Shaping a minibinder for a Thermoprotei flavodoxin domain

A phenylalanine sits on one of the target's helices, offering its ring to a partner. Beside it runs a greasy strip of leucine and isoleucine, and farther off lie arginine and lysine. The target is a flavodoxin domain-containing protein from Thermoprotei, and the binder is a helical protein of 73 residues. Every structure and binding outcome here comes from computation, and none has been measured.

Target sequence: MRIALVYYSRAGTTREVVKYIEGRLREHGLDVSTYELRLVREYGKPLHLNLRLITDVLFNKLVNYVGDEGFNPEAYDLIIIGTPIWVGSITPPVKSFIYRYKGLIKTPVVCFTTSLMSRDYSRKFKDILKKLGYKVVMNFSVVDGVSRSRKIIESAVKEVLKILNIQ

Starting binder: SLAEEFAKVIEEIFEALKEDKFEDPRDNLRNVAEFLFDMIPSMSEKELKELLEFAKRLLKAVRREAAKIRAAQ

Folding the sequences together gives this model.
């Protein structure tokens, strides 16, 4: 069973969640390929005062990114896509990825969000993906990283194993 | 007050996004605005001034982007 794990992370929280999930899936014998999306022109810190970041997110801008060079949309049994939430929405690199592969990914998708606010932003991410034609089989929201959301993350790992018929 | 000035700027940003084609930006902004308003009582005067000045710059940027989108369609 082969899993692609695609994500963007600027502050590192999403990357920590991805590393945790990757390790847990590999402990169960799964072949995991991880793709970190990176901007050609990264957003300057502090992120909450970055006008380009806020306007890009508000107006649903697509951006030039790298990091998916070896990604083959037909090579996986499951694709997991993760993004931090900025200005109440998914990040431009992840939006650019899912628009690029619209109609090319037939594989079931799991999606998740990371956020500081205790809201189920992953439902929004799921709805965006479904409107683009993706088959979303699970969504989950991580609040404040691995240590605060360990139970939610572990439950998501168990559900992935169930979806793939792995004990 | 600075909090009232901030609220007025936020309202102007929502007005700039009132058209149906900006429904998604409006929804995104609403969630962030709720978070920011909840934080205001814990902010210093200096922090609130900085937030207000940033909000004014954001209003200008939002108006420019909205105008570009209108002109393109």
């Amino acid at each position: 069973m082969r899993i692609a794990l695609v994500y963007y992370s600027r502050a590192g929280t999403t990357r920590e969640v991805v590393k945790y999930i990757e390790g847990r899936l590999r402990e169960h014998g799964l072949d995991v390929s991880t793709y970190e999306l990176r901007l050609v022109r990264e957003y300057g810190k502090p992120l909450h005062l970055n006008l380009r970041l806020i306007t890009d997110v508000l107006f649903n801008k697509l951006v030039n990114y790298v990091g998916d060079e070896g990604f083959n949309p037909e090579a996986y049994d499951l694709i997991i896509i993760g993004t931090p939430i900025w200005v109440g929405s998914i990040t431009p690199p992840v939006k650019s990825f899912i628009y690029r592969y619209k109609g090319l990914i037939k594989t079931p998708v799991v999606c998740f969000t990371t956020s500081l606010m205790s809201r189920d932003y992953s439902r929004k991410f799921k709805d965006i993906l479904k409107k683009l034609g993706y088959k979303v089989v699970m969504n989950f929201s991580v609040v404040d990283g691995v240590s605060r959301s360990r139970k939610i993350i572990e439950s998501a790992v168990k559900e992935v194993l169930k979806i793939l018929n792995i004990q | 007050s600075l909090a009232e000035e901030f609220a007025k700027v936020i309202e102007e940003i929502f007005e700039a996004l009132k058209e149906d084609k900006f429904e998604d930006p409006r929804d995104n902004l609403r969630n962030v605005a709720e978070f920011l308003f909840d934080m205001i009582p814990s902010m210093s005067e200096k922090e609130l001034k900085e937030l207000l000045e940033f909000a004014k710059r954001l209003l200008k940027a939002v108006r420019r982007e909205a105008a570009k989108i209108r002109a393109a369609q």

That ring is target Phe59, and the strip includes Leu51, Ile54 and Leu58. The binder's third helix lies along this surface, while its second reaches target Val87, Arg119 and Lys124. Each round is compared with the running best, initially the starting binder.

Q: Round 1 is L58Q/E65S. Binder Leu58 rests against target Leu51 and Ile54, while Glu65 touches Phe59 and pairs with Lys61. Is the variant affinity-enhancing, affinity-reducing or neutral?

A: Predicted to be strongly affinity-reducing, so we drop it. No reliable bound arrangement emerges. Glutamine probably suits the greasy strip poorly, and serine cannot replace the salt bridge.

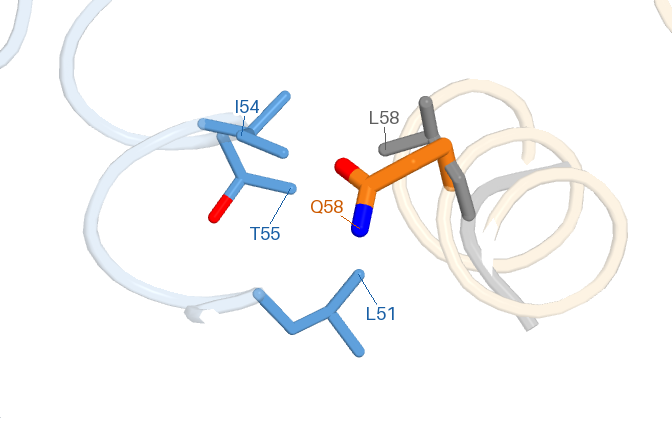
L58Q overlaid on the earlier pose near target Leu51, Ile54 and Thr55, with the old side chain gray, the new orange and target residues blue. Dashes in these pictures mark polar contacts in a single prediction; the text goes by what most predictions agree on, which may be fewer bonds.

Q: Round 2 is K8E/P25F. Binder Lys8 has no lasting target contact, and Pro25 touches target Leu58. Does the pair strengthen or weaken the complex?

A: It strengthens the modelled complex greatly and becomes the running best. Phe25 meets target Phe59 as binder Phe22 lets go, and binder Asn28 gains hydrogen bonds to target Asn60 and the Leu58 backbone. Glu8 stays off the interface. Ring pairing is a plausible explanation, though neither mutation is tested alone.

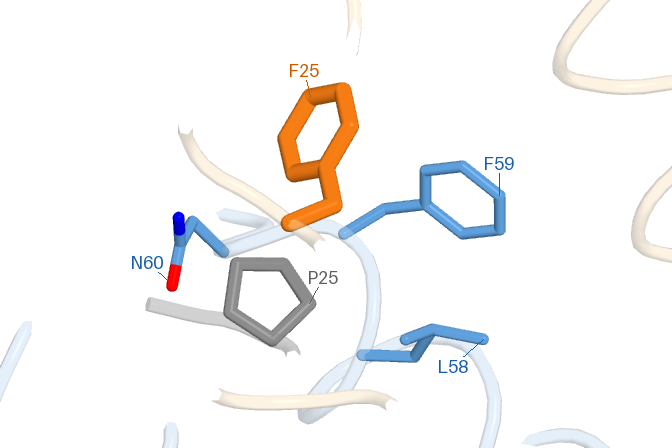
P25F with target Leu58, Phe59 and Asn60.

Q: Round 3 is L17A/A61R. Binder Leu17 touches target Phe59, and Ala61 touches target Leu51. Positive, negative or null for affinity?

A: Sharply negative, the prediction says, and we discard it. The binder finds no convincing placement. Alanine may uncover Phe59, while arginine may crowd a snug nonpolar spot.

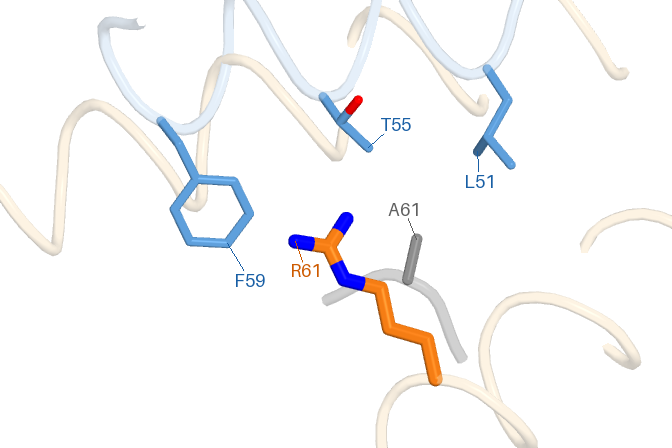
A61R overlaid on the earlier pose, with target Leu51, Thr55 and Phe59.

Q: Round 4 is N31E/I69V. Binder Asn31 lies against target Val87, and Ile69 against Phe59. How would you classify it?

A: Strongly affinity-reducing in the model, and not kept. Glu31 gains a salt bridge to target Arg119 and a hydrogen bond to Tyr121, and Val69 still reaches Phe59. But binder Asn28 loses target Leu58 and Asn60, so the new bonds may come at the cost of a better seating.

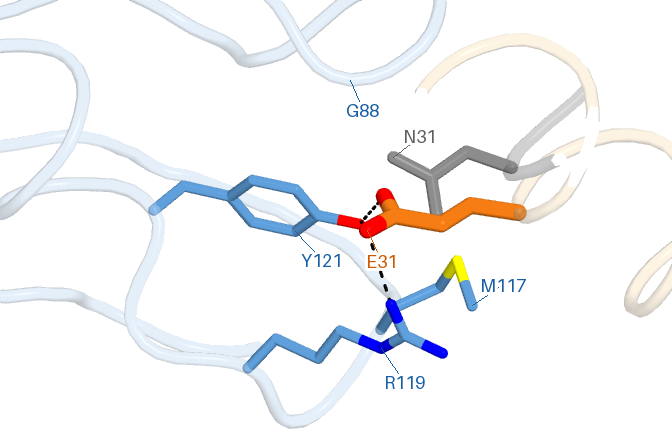
N31E with target Gly88, Met117, Arg119 and Tyr121, the old binder overlaid on the new pose.

Q: Round 5 is E50K/F54W. Binder Glu50 grazes target Leu49, while Phe54 nestles among Leu49, Asn50, Leu51 and Ile54. Stronger or weaker?

A: Much weaker, as computed, so the running best stands. Trp54 hydrogen-bonds to the target's Leu49 backbone but leaves Asn50, and Lys50 holds nothing. Binder Asn31 and Ala61 also lose contacts, suggesting that the bigger ring nudges the binder out of place.

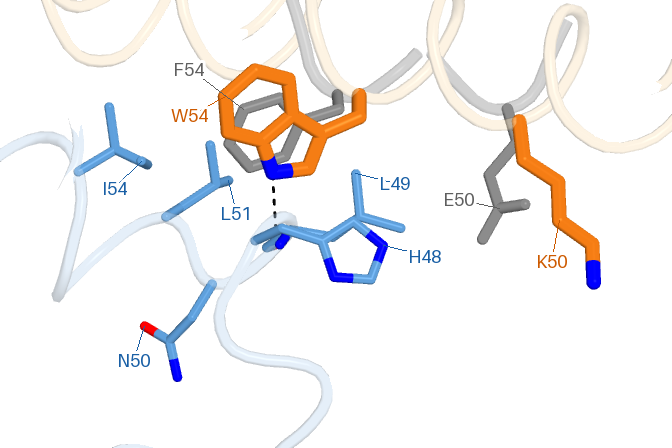
F54W and E50K with target His48, Leu49, Asn50, Leu51 and Ile54.

Q: Round 6 is E53K. Binder Glu53 makes no sustained contact with the target. How do you rate it for affinity?

A: Null, most likely: predicted binding is about the same, and we keep Glu53. Lysine also stays clear of the target, presumably why reversing the charge matters so little.

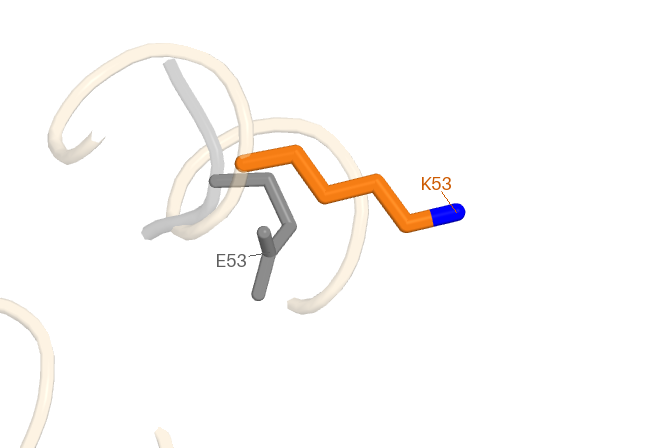
E53K, with no target residue near enough to draw.

Q: Round 7 is N28L/V62I. Binder Asn28 hydrogen-bonds to target Asn60 and the backbone of Val57 and Leu58, while Val62 touches Phe59. Enhancing, reducing or neutral?

A: Expected affinity is greatly reduced, and we drop the pair. No dependable complex appears. Leucine's side chain cannot make those hydrogen bonds, and isoleucine may crowd Phe59.

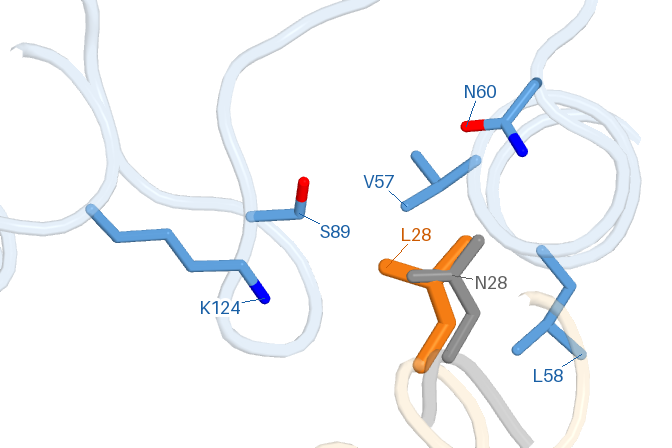
N28L with target Val57, Leu58, Asn60, Ser89 and Lys124.

Q: Round 8 is L36I/L51K. Binder Leu36 brushes target His48, and binder Leu51 brushes target Leu49. Does the complex strengthen or weaken?

A: It weakens greatly in the prediction, so both leucines stay. Ile36 loses touch, Lys51 skims target His48 and Leu49, and binder Asn28 again releases target Leu58 and Asn60. Such light contacts hardly explain the drop; perhaps the leucines support the binder's own fold.

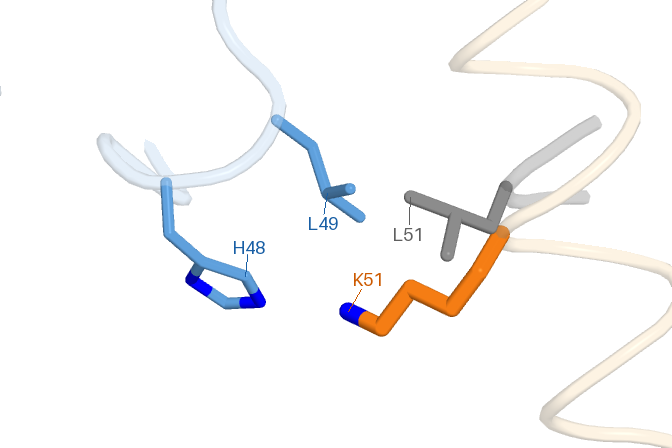
L51K with target His48 and Leu49.

Q: Round 9 is L29K/F54Y. Binder Leu29 meets target Leu58, and Phe54 sits among target Leu49, Asn50, Leu51 and Ile54. Positive, negative or null?

A: Heavily negative for predicted affinity, and rejected. The model cannot place the binder with assurance. A charge and a hydroxyl both enter largely greasy surroundings, where shedding water is probably costly.

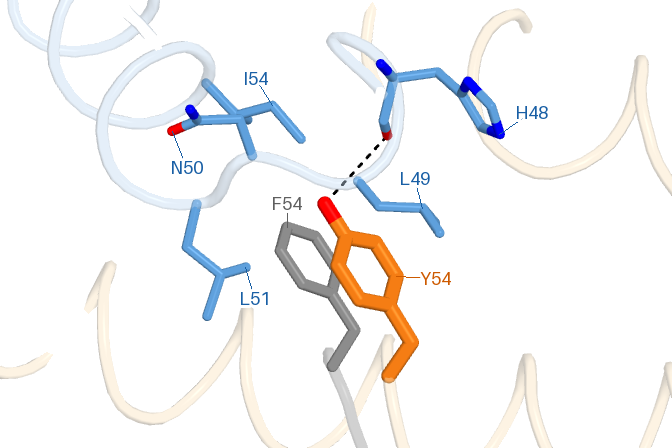
F54Y with target His48, Leu49, Asn50, Leu51 and Ile54.

Q: Round 10 is L51D/L58N. Binder Leu51 lightly touches target Leu49, and binder Leu58 covers target Leu51 and Ile54. Which class does this variant belong in?

A: Affinity-reducing, by a wide computed margin, so we move on without it. No trustworthy pose results. As in round 1, a polar amide at binder position 58 may spoil the nonpolar fit, though each time another mutation accompanies it.

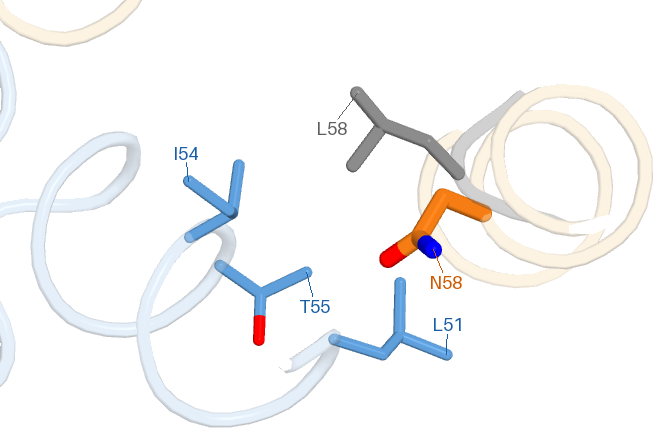
L58N overlaid on the earlier pose, with target Leu51, Ile54 and Thr55.

Q: Round 11 is M39A/F54W. Binder Met39 leans on target His48, and Phe54 occupies its niche by Leu49 and Ile54. Stronger or weaker?

A: Predicted to be much weaker, and set aside. The binder's position becomes uncertain. Alanine probably falls short of His48, and tryptophan may again be too bulky.

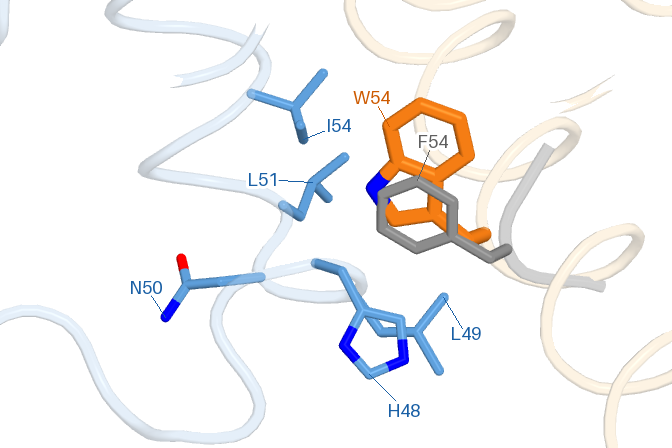
F54W overlaid on the earlier pose, with target His48, Leu49, Asn50, Leu51 and Ile54.

Q: Round 12 is F25A/F35Y. Binder Phe25 contacts target Phe59, and Phe35 contacts His48 and Val87. What is your rating?

A: Strongly negative in the model, so nothing carries forward. No credible docking is found. Losing the ring beside Phe59 would fit round 2, but the added hydroxyl could also be responsible.

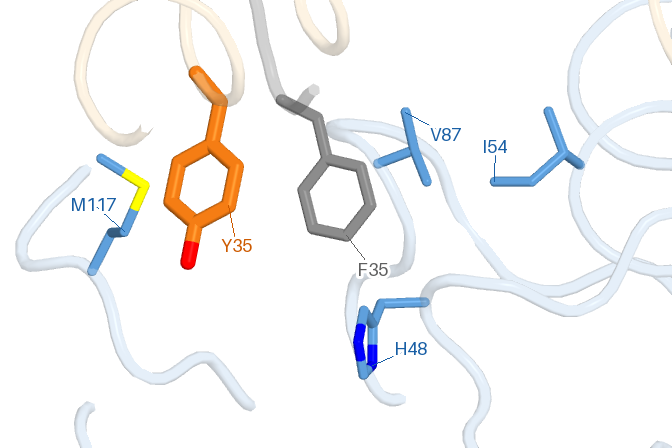
F35Y overlaid on the earlier pose, with target His48, Ile54, Val87 and Met117.

Q: Round 13 is R57K/E65D. Binder Arg57 lies against target Leu51, while Glu65 touches Phe59 and pairs with Lys61. Enhancing, reducing or neutral?

A: Markedly reducing for computed affinity, and not adopted. Asp65 keeps both partners, Lys57 only skims target Leu51, and binder Asn31 leaves Val87. With both charges preserved, reach may matter, but these modest changes do not fully explain the loss.

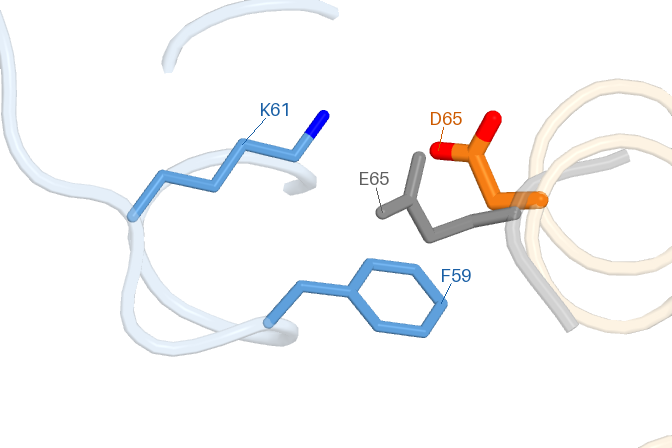
E65D with target Phe59 and Lys61.

Q: Round 14 is N28L/E65F. Binder Asn28 bonds to target Val57, Leu58 and Asn60, and Glu65 sits by Phe59 and Lys61. Does this strengthen or weaken binding?

A: It weakens predicted binding severely and is dropped. The model settles on no firm arrangement. Extra hydrophobic surface apparently cannot repay the loss of hydrogen bonds and a salt bridge.

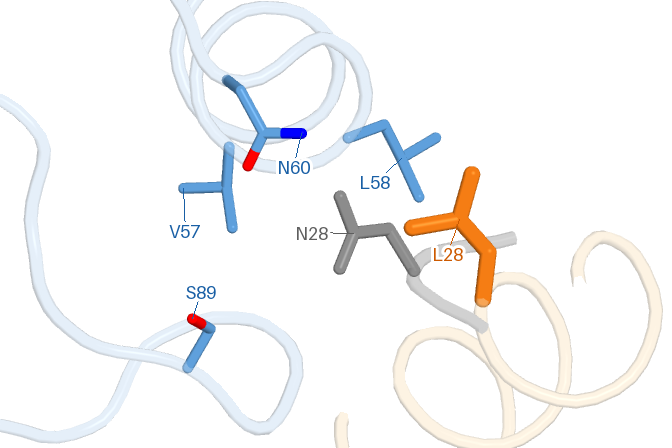
N28L with target Val57, Leu58, Asn60 and Ser89.

Q: Round 15 is L36S/F54A. Binder Leu36 grazes target His48, and Phe54 fills the space by Leu49, Asn50, Leu51 and Ile54. Positive, negative or null?

A: Very negative, as modelled, and the running best holds. No reliable complex forms. Alanine likely leaves a hollow where the ring sat, and serine may loosen the binder's core.

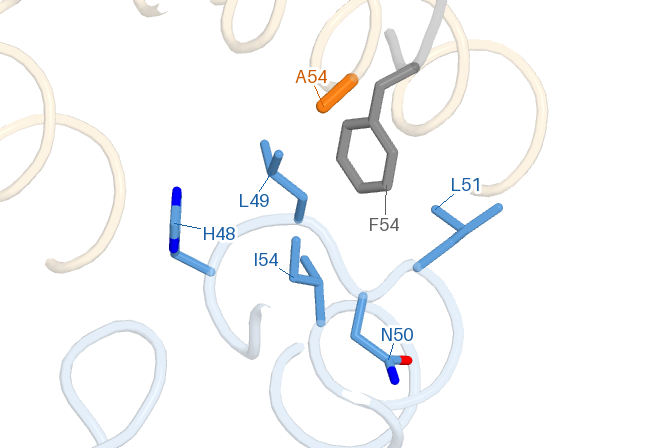
F54A with target His48, Leu49, Asn50, Leu51 and Ile54.

Q: Round 16 is N31D/F35E. Binder Asn31 touches target Val87, and Phe35 touches His48 and Val87. How would you classify the variant?

A: Predicted to be strongly affinity-enhancing, it becomes the running best. Asp31 pairs with target Lys124. Glu35 lies against Val87 and Gly88, pairs with Arg119 and hydrogen-bonds to Tyr121. Binder Asp24 gains a salt bridge to target Lys131, Val32 shifts from Val87 to Leu58, and Leu36 reaches Val87. Acids plausibly suit this basic patch, though removing the ring may also help.

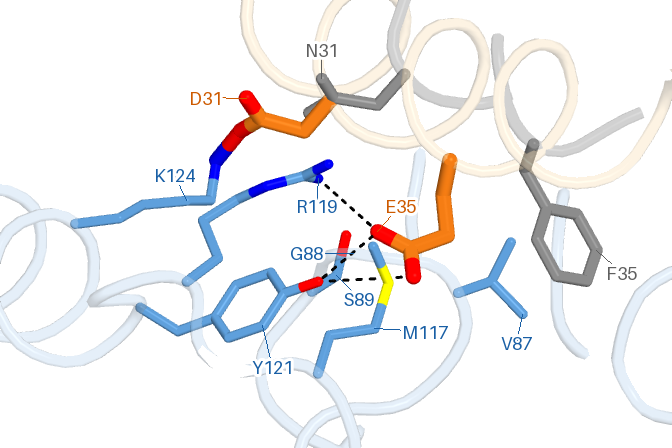
F35E and N31D with target Val87, Gly88, Ser89, Met117, Arg119, Tyr121 and Lys124.

Q: Round 17 is E35G. Binder Glu35 contacts target Val87 and Gly88 and bonds to Arg119 and Tyr121. Stronger or weaker?

A: Stronger in the prediction, by a clear if not large margin, giving a new running best. Gly35 only brushes Val87 and Gly88, so glutamate's bonds are dispensable. Perhaps this loop prefers room to a long side chain, especially as binder Glu34 and Asp38 pair with Arg119.

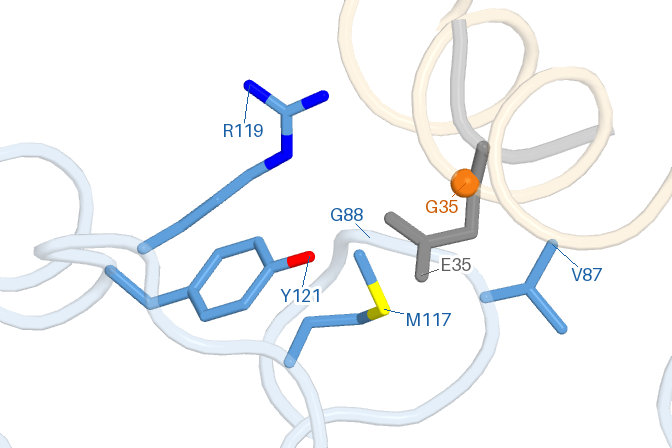
E35G with target Val87, Gly88, Met117, Arg119 and Tyr121.

Q: Round 18 is N28R. Binder Asn28 touches target Leu58 and hydrogen-bonds to Asn60 and the Val57 and Leu58 backbone. How do you rate it?

A: Strongly negative for expected affinity, so asparagine stays. Arg28 keeps the backbone bonds but merely touches Asn60. Despite some new contacts elsewhere, binder Leu17 loses target Phe59, Val32 loses Ile54 and Phe54 loses Leu49. The longer side chain probably shifts the whole fit.

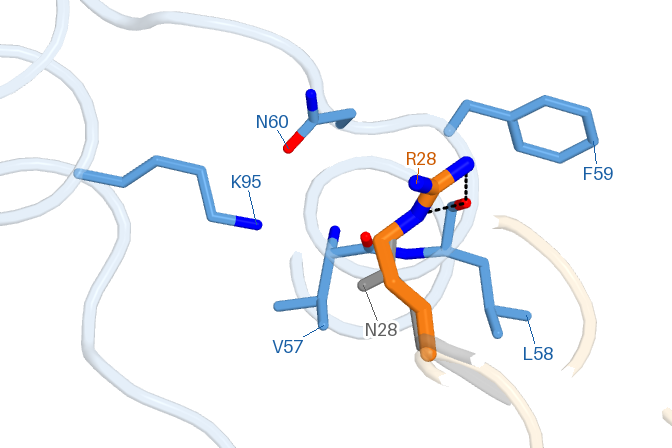
N28R with target Val57, Leu58, Phe59, Asn60 and Lys95.

The overall best comes from round 17 and carries K8E/P25F/N31D/F35G. It is predicted to bind far better than the start, with a confidently modelled interface.

Final binder: SLAEEFAEVIEEIFEALKEDKFEDFRDNLRDVAEGLFDMIPSMSEKELKELLEFAKRLLKAVRREAAKIRAAQ

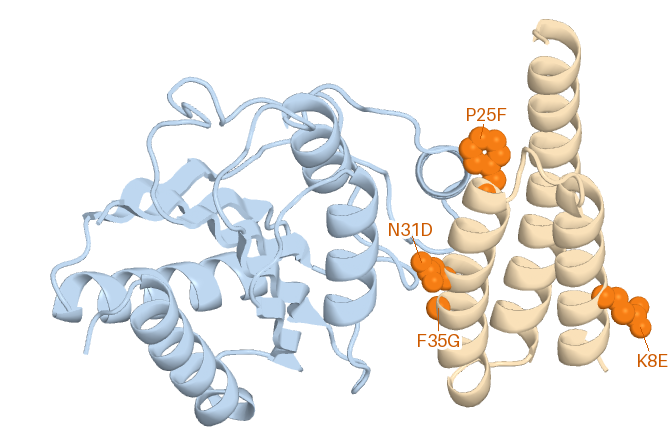
The whole final complex, target pale blue and binder pale orange, with side chains changed from the start as orange spheres.

What does this target want? The predictions favor nonpolar cover for its Phe59 from binder Leu17, Phe25, Val62 and Ile69, with Glu65 alongside reaching target Lys61. For the greasy strip they favor binder Leu29, Val32, Phe54, Leu58 and a small Ala61, with Leu36 and Met39 against target His48.

At binder position 28, they favor a short amide that bonds to both the target backbone and Asn60. The basic patch is met by binder acids: Asp24 for Lys131, Asp31 for Lys124, and Glu34 and Asp38 for Arg119. At binder position 35, glycine does better than glutamate.

The predictions argue against polar groups on the greasy strip, resizing binder Phe54, replacing Asn28, and adding a salt bridge at the expense of the overall fit. Most of these warnings rest on paired mutations, so the share owed to each position remains an inference.